# Mutations in an antibody Fv designed against a Saccharomonospora TUDOR domain protein

The starting design is an antibody Fv modelled against the strands and adjoining loops of the hypervirulence associated protein TUDOR domain-containing protein from Saccharomonospora. Nothing here is measured: all structures and outcomes are computed.

Target sequence: MAEFKKGDRVRWEAGNQSSVGTVEEKITSDTEAGGRTVKASKEHPQYLVRSEKTGKTAVHHPDKLHRVD

Starting design: VH: QVQLQQPGTELVKPGASVKLSCKASGYTSTKVFFHWVKQRPGQGLEWIGHIYLEDGDTNYNEKFKRMATLTVDKSSSTAYMQLSSLTSEDSAVYYCARATYIQPYILRYWGQGTSVTVSS VL: EIQMTQTTSSLSASLGDRVTISCRASQDIIELLNWYQQKPDGTVKLLIYYADKLQSGVPSRFSGSGSGTDYSLTISNLEQEDIATYFCQQHLRNSPTFGGGTKLEIK

Predicted starting complex, target first:
């Protein structure tokens, strides 16, 4: 399972578009984020990311995120 | 409003080092990247690297990694680039530029550049 | 490394003309492309970011377009102050690269 930290630059797919942005938060418990209820734990974390292009946030599983090199 | 201040010229002997400065003034945040860009006379732009002002984290173009060293002084909002073992190929204008944390490769503000001349 | 190609190194046009400057990437860069203007005195400023977004303070006669590997900067109604060299820059990778530049002159 890939692990990310705040400040990592990442790429993901959203709809028919690719996005690039920054990890803002690792989410390790159930919470409200990215405009929805997020189910997460330390074993199954999710990540709040912010798009560089739109400035909007989204929450994604680590398997949907790819580190930009 | 934001201004990046660079010295105008540096004259350096082959084999020596030089430390270039880039001071941000105006309203500034520490959540910014300083970038450095090289331009030889009549040539295009080459990205050297950037440094995050808040924590000093760096990323380099592999081409320049062995000769360029980036540092910052957080308290003065000043970025530095040391260039080592200079040759005539290093004679160029060196720009600094600034980007925000969330858009780290959009270079919104540019200094006027420092002209470095390496001559025997 | 992603190579950026501006095949036109120099371009002449008349005042009032519409000018298009092209930039091609060696791979799909998903519109992560900026345009910069370098005046003859060496002053550099950002014109366009994310292929088509106009930077604050830049005149609306500048516009950007493109997708995938092919991008363009358009200057409508060319003015004297538009004498400059124009560079594209990709930022898909954490080592951005610039095109070779297109020098624009007024006839």
């Amino acid at each position: 399972m890939a692990e990310f930290k705040k400040g990592d630059r990442v790429r993901w797919e959203a709809g028919n578009q690719s996005s690039v942005g920054t990890v803002e938060e690792k989410i390790t418990s159930d919470t409200e984020a990215g405009g929805r209820t997020v189910k997460a734990s330390k074993e199954h974390p999710q990540y709040l990311v912010r798009s560089e292009k739109t400035g909007k946030t989204a929450v994604h599983h680590p398997d949907k995120l790819h580190r930009v090199d | 409003q934001v201004q990046l201040q660079q010295p105008g010229t540096e004259l350096v002997k082959p084999g020596a080092s030089v430390k270039l400065s880039c001071k941000a003034s105006g309203y500034t945040s520490t959540k910014v990247f300083f970038h450095w860009v090289k331009q030889r006379p009549g040539q295009g732009l080459e990205w050297i690297g950037h440094i995050y002002l808040e924590d000093g984290d760096t990323n380099y173009n592999e081409k320049f990694k062995r000769m360029a060293t980036l540092t910052v002084d957080k308290s003065s909002s000043t970025a530095y680039m040391q260039l080592s073992s200079l040759t005539s190929e290093d004679s160029a204008v060196y720009y600094c530029a600034r980007a925000t944390y969330i858009q780290p490769y959009i270079l919104r503000y540019w200094g006027q550049g420092t002209s470095v001349t390496v001559s025997s | 490394e992603i190579q950026m190609t501006q095949t036109t190194s120099s371009l002449s046009a008349s005042l009032g003309d519409r000018v298009t400057i092209s930039c091609r990437a060696s791979q799909d860069i998903i519109e992560l492309l900026n345009w910069y203007q370098q005046k003859p005195d060496g002053t550099v400023k950002l014109l366009i970011y994310y292929a088509d977004k106009l930077q604050s303070g830049v005149p609306s006669r500048f516009s950007g377009s493109g997708s995938g590997t092919d991008y363009s900067l358009t200057i409508s109604n060319l003015e004297q102050e538009d004498i400059a060299t124009y560079f594209c820059q990709q930022h898909l990778r954490n080592s951005p690269t610039f095109g070779g530049g297109t020098k624009l002159e007024i006839k």

Numbering is sequential along each chain, rather than following an antibody scheme. The heavy chain engages through CDR-H3: Tyr101 meets target Gly7 and Thr22, Ile102 meets target Arg50, Gln103 and Pro104 meet target Glu52, and Tyr105 meets target Arg9. Light Ile30 and Leu32 rest on target Ser18 and Val20, while light Tyr50 and Lys53 face the target's Glu52–Lys53 loop. Light His91 and Asn94 hydrogen-bond to target Arg9, and Asn94 also reaches the target's C-terminus.

## Trial 1

Mutating heavy Ile102 to Phe, heavy Gln103 to Asn and light Asn94 to Leu is predicted to be severely damaging. In the starting design, which serves as the reference until a variant beats it, Asn94 hydrogen-bonds to target Arg9 and the backbone of Val68 and Asp69. The variant cannot be placed reliably. Leucine lacks the polar amide, and the shorter Asn103 may miss the backbone of target Glu52, but the effects cannot be separated.

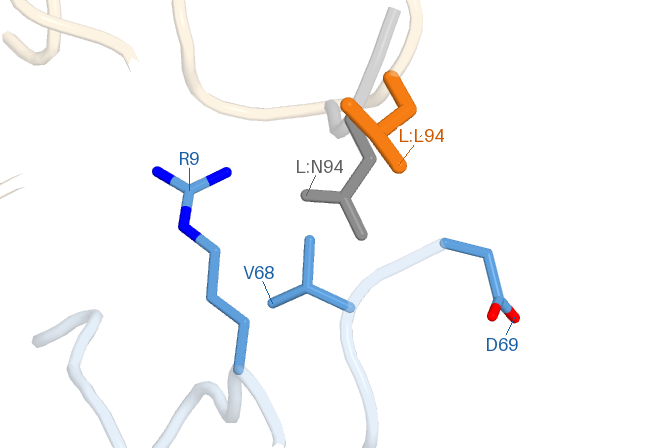
Light Asn94 (gray) to Leu (orange), overlaid on the reference pose, with target Arg9, Val68 and Asp69 (blue). Only one of the repeated predictions is pictured each time, with dashes for its possible hydrogen bonds; a bond that most other predictions lack is treated as absent in the text.

## Trial 2

With light Leu32 to Gln, Ala51 to Thr and Asn94 to Arg, the design comes out far behind in the prediction. Its position on the target is uncertain. Plausibly, glutamine suits hydrophobic target Val20 less well than leucine, and arginine fits poorly beside target Arg9. Ala51 has no stable contact to lose.

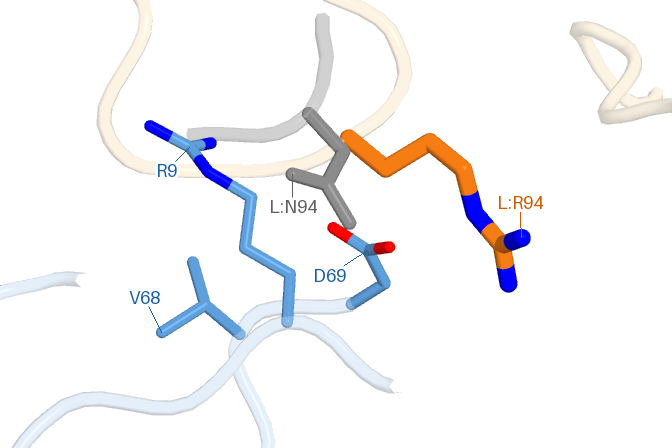
Light Asn94 to Arg, with target Arg9, Val68 and Asp69.

## Trial 3

Heavy Tyr101 to Gln, heavy Tyr105 to His and light Asn94 to Tyr together fall far behind in the prediction. The mutations alter residues touching target Gly7, Thr22, Arg9 and the C-terminus, and no dependable arrangement emerges to show which change matters.

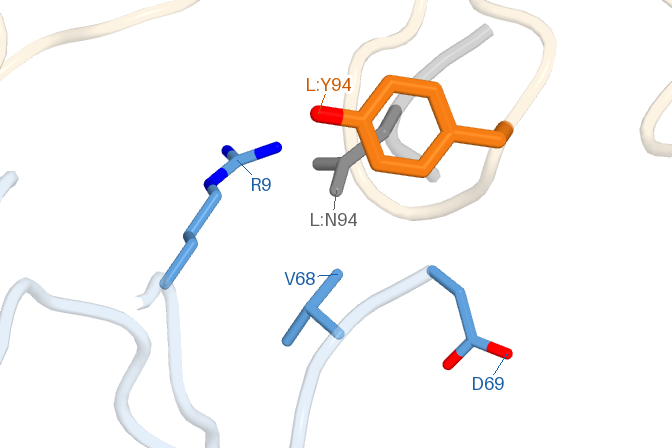
Light Asn94 to Tyr, with target Arg9, Val68 and Asp69.

## Trial 4

On its own, light Asn94 to Tyr is predicted to be highly damaging. The complex is again poorly defined, so this mutation could suffice to explain trial 3. A bulky ring probably cannot reproduce the compact amide's hydrogen bonds between target Arg9 and the Val68 backbone.

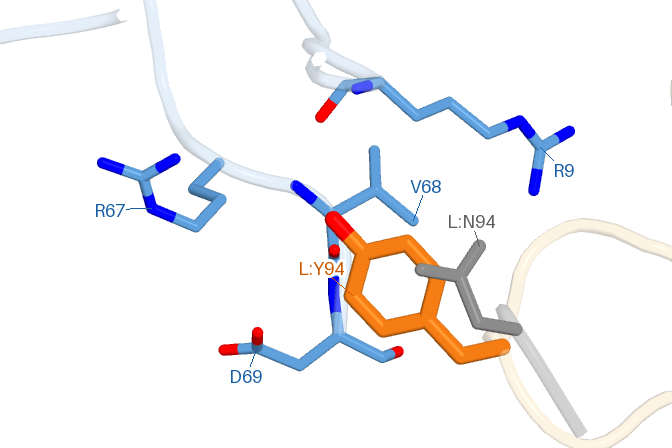
Light Asn94 to Tyr, overlaid on the reference pose, with target Arg9, Arg67, Val68 and Asp69.

## Trial 5

Light Tyr50 to Glu, Lys53 to Glu and His91 to Tyr leave the design far behind in the prediction. In the reference, Tyr50 lies against target Glu52 and Lys53, and the His91 backbone bonds to target Arg9. The new glutamates might complement target Lys53 but could also repel target Glu52. Without a trustworthy model of the variant, this remains conjecture.

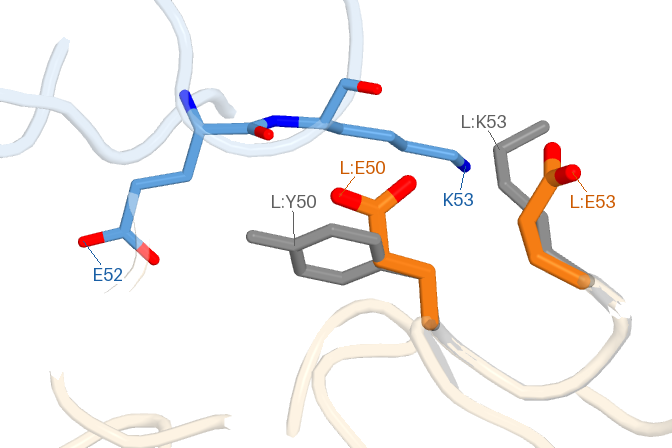
Light Tyr50 to Glu and Lys53 to Glu, overlaid on the reference pose, with target Glu52 and Lys53.

## Trial 6

Heavy Tyr101 to Glu comes out ahead in the prediction and becomes the reference. The tyrosine hydrogen-bonds to the backbone of target Gly7 and touches Thr22, whereas glutamate keeps no steady contact. Elsewhere, light Ile30 gains packing against target Arg11. Removing the ring may let the Fv settle differently, but the local contacts do not explain the gain.

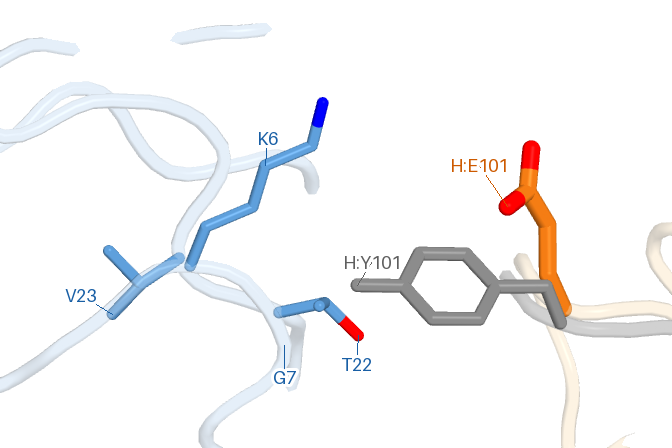
Heavy Tyr101 to Glu, with target Lys6, Gly7, Thr22 and Val23.

## Trial 7

The combination of heavy Ile102 to Leu, heavy Tyr105 to Val and light Arg93 to Leu is predicted to be very damaging. Ile102 and Arg93 only graze the target in this reference, while Tyr105 lies against target Arg9. Losing that ring is a plausible cause, though it is not isolated and the variant's placement is unresolved.

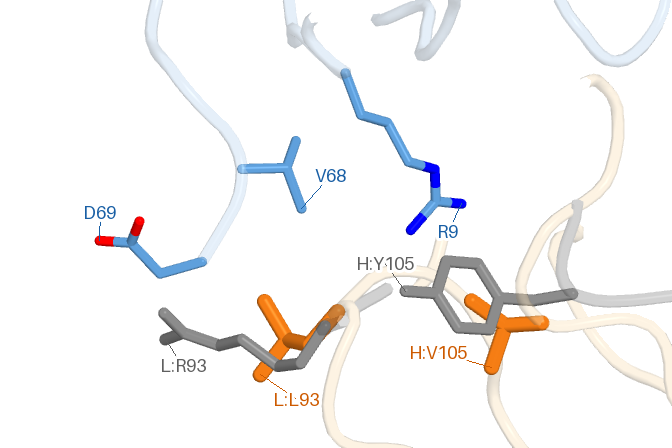
Light Arg93 to Leu and heavy Tyr105 to Val, with target Arg9, Val68 and Asp69.

## Trial 8

The prediction puts light Ile30 to Ser far behind. Isoleucine covers target Arg11 and Ser18, and with serine the Fv finds no well-defined position. The small polar side chain likely offers too little surface to pack across these strand residues.

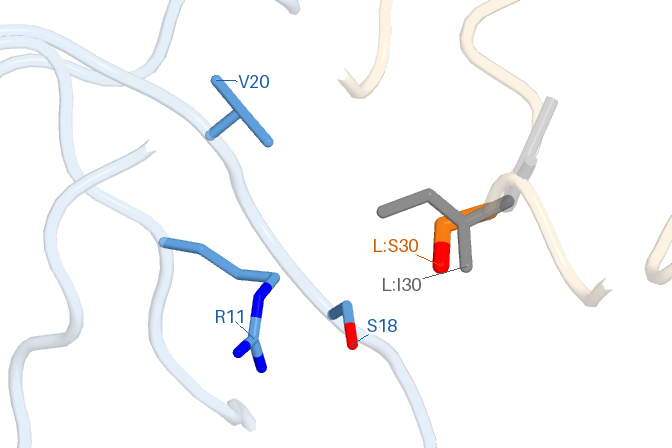
Light Ile30 to Ser, with target Arg11, Ser18 and Val20.

## Trial 9

Light Tyr50 to Val is predicted to be advantageous and is carried forward. Valine gives up target Glu52 but still touches target Lys53. That lysine gains a hydrogen bond with the light Ile30 backbone, a salt bridge with light Glu31 and packing with light Leu32. The smaller side chain seems to open its way to CDR-L1.

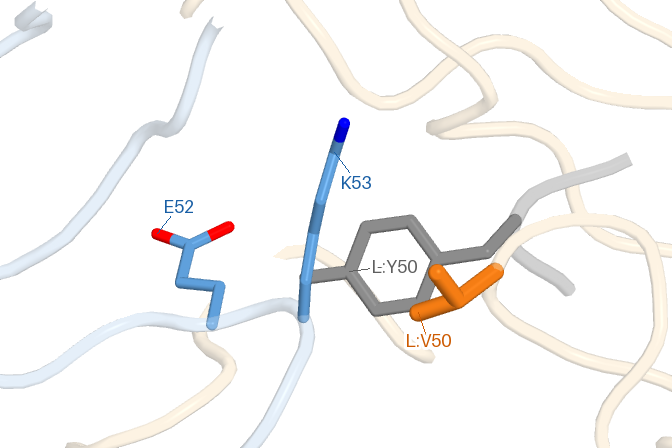
Light Tyr50 to Val, with target Glu52 and Lys53.

## Trial 10

Changing light Lys53 to Asp, Arg93 to Tyr and Asn94 to Leu is predicted to be strongly damaging. Leu94 loses the asparagine's hydrogen bonds and merely brushes target Arg9, while the other two positions have little contact before or after. The loss at position 94 is the likeliest cause, and new packing of heavy Ile102 against target Gly55 does not compensate.

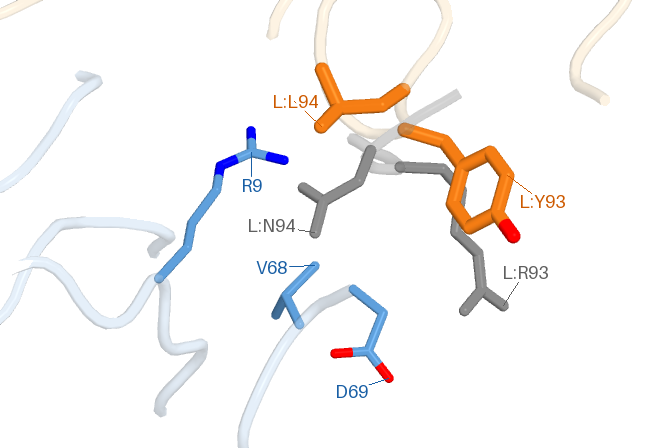
Light Asn94 to Leu and Arg93 to Tyr, with target Arg9, Val68 and Asp69.

## Trial 11

Light Asn94 to Ser comes out behind in the prediction, though less severely than tyrosine in trial 4. Serine retains a hydrogen bond to target Arg9 but loses Val68 and Asp69. Polarity alone appears insufficient, with asparagine's length and amide needed to engage the C-terminus too.

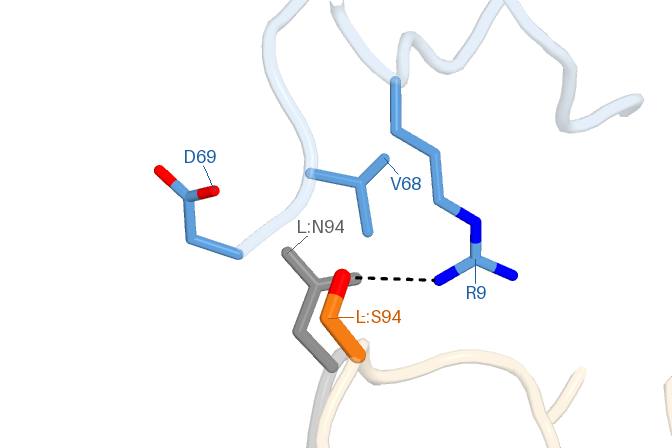
Light Asn94 to Ser, with target Arg9, Val68 and Asp69.

## Trial 12

Heavy Ile102 to Val, heavy Pro104 to Arg and the reversion of light Val50 to Tyr come out ahead in the prediction, and all enter the reference. Where proline touches target Glu52, Arg104 hydrogen-bonds to target Thr22 and the Gly7 backbone, and lies against Arg9 despite their like charges. Val102 touches target Arg50 and Glu52. Tyr50 bonds to the backbone of target Glu52 and Lys53, while CDR-L1 loses its polar links to that lysine and its contact with target Arg11. The arginine's new bonds may drive the gain, but no variant tests it alone.

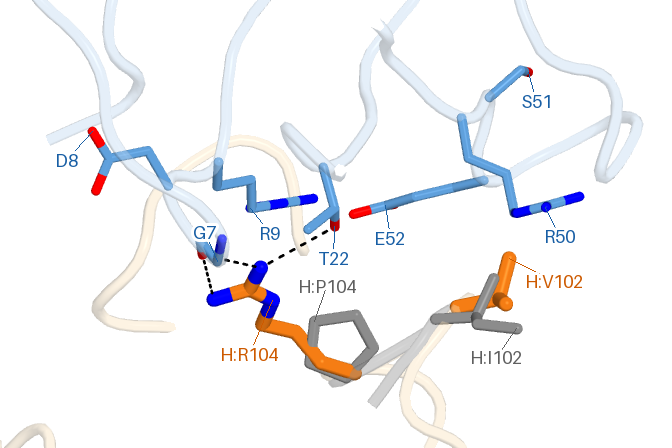
Heavy Pro104 to Arg and Ile102 to Val, with target residues including Gly7, Arg9, Thr22, Arg50 and Glu52.

## Trial 13

Heavy Arg108 to Glu is predicted to be tolerated, with essentially no change, and is not kept. Neither residue contacts the target steadily, which probably explains why reversing the charge matters so little.

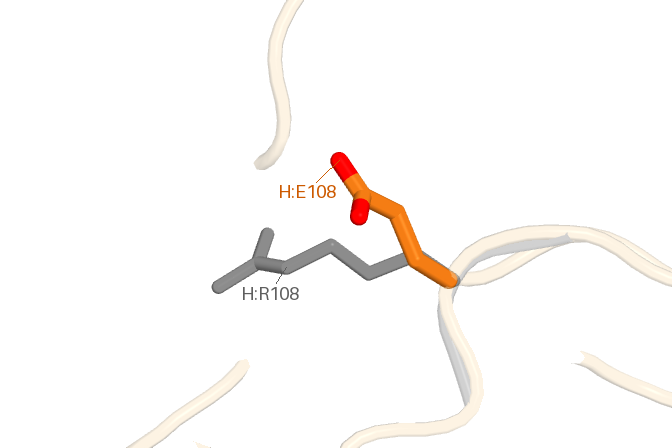
Heavy Arg108 to Glu, with no target residue near enough to draw.

## Trial 14

Together, heavy Leu53 to Ala, light Leu32 to Met and light Arg93 to Lys are predicted to be advantageous, giving a new reference. Met32 rests on target Val20 as leucine does, position 93 stays marginal, and heavy position 53 has no stable contact either way. Light Tyr50 loses its hydrogen bond to the target Glu52 backbone. These contacts leave the improvement unexplained.

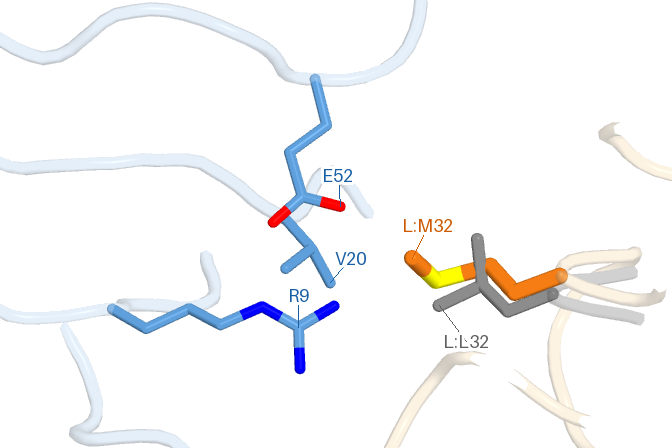
Light Leu32 to Met, with target Arg9, Val20 and Glu52.

## Trial 15

Reverting light Lys93 to Arg comes out about level in the prediction, so lysine stays. Both residues only skim target Arg9, Val68 and Asp69. The gain in trial 14 therefore probably comes from light Met32, heavy Ala53 or both.

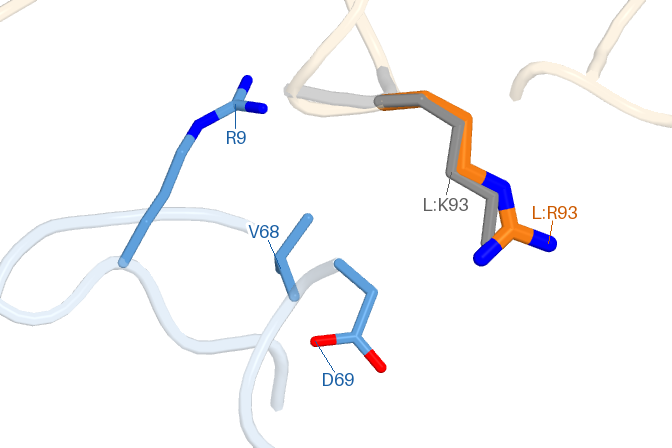
Light Lys93 to Arg, with target Arg9, Val68 and Asp69.

## Final design

The best design is that of trial 14, which comes out far ahead of the start in the prediction and has a confidently modelled interface. It carries heavy Leu53 to Ala, Tyr101 to Glu, Ile102 to Val and Pro104 to Arg, with light Leu32 to Met and Arg93 to Lys.

Final sequence: VH: QVQLQQPGTELVKPGASVKLSCKASGYTSTKVFFHWVKQRPGQGLEWIGHIYAEDGDTNYNEKFKRMATLTVDKSSSTAYMQLSSLTSEDSAVYYCARATEVQRYILRYWGQGTSVTVSS VL: EIQMTQTTSSLSASLGDRVTISCRASQDIIEMLNWYQQKPDGTVKLLIYYADKLQSGVPSRFSGSGSGTDYSLTISNLEQEDIATYFCQQHLKNSPTFGGGTKLEIK

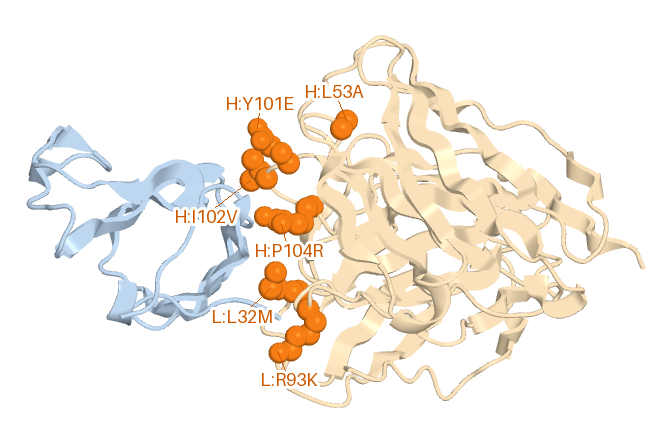
The final complex, with the target pale blue, the binder pale orange and side chains that differ from the start as orange spheres.

## What the target wants from a binder

The predictions most clearly favor asparagine at light 94, linking target Arg9 to the C-terminal backbone, and a substantial hydrophobic side chain such as isoleucine at light 30. Target Arg9 is also held by heavy Tyr105 and the backbones of light His91 and Leu92. At heavy 101, glutamate is preferred to tyrosine despite making less contact.

Evidence from combined mutations is weaker. It favors a long hydrogen-bond donor at heavy 104 reaching target Gly7 and Thr22, and nonpolar residues at light 32 and heavy 102 against target Val20 and Arg50. Heavy Gln103 and light Tyr50 engage the target's Glu52–Lys53 loop, although valine beats that tyrosine in an earlier background.

The predictions argue against replacing light Asn94 or making light 30 small and polar, and more tentatively against removing the heavy Tyr105 ring or adding acidic residues to CDR-L2.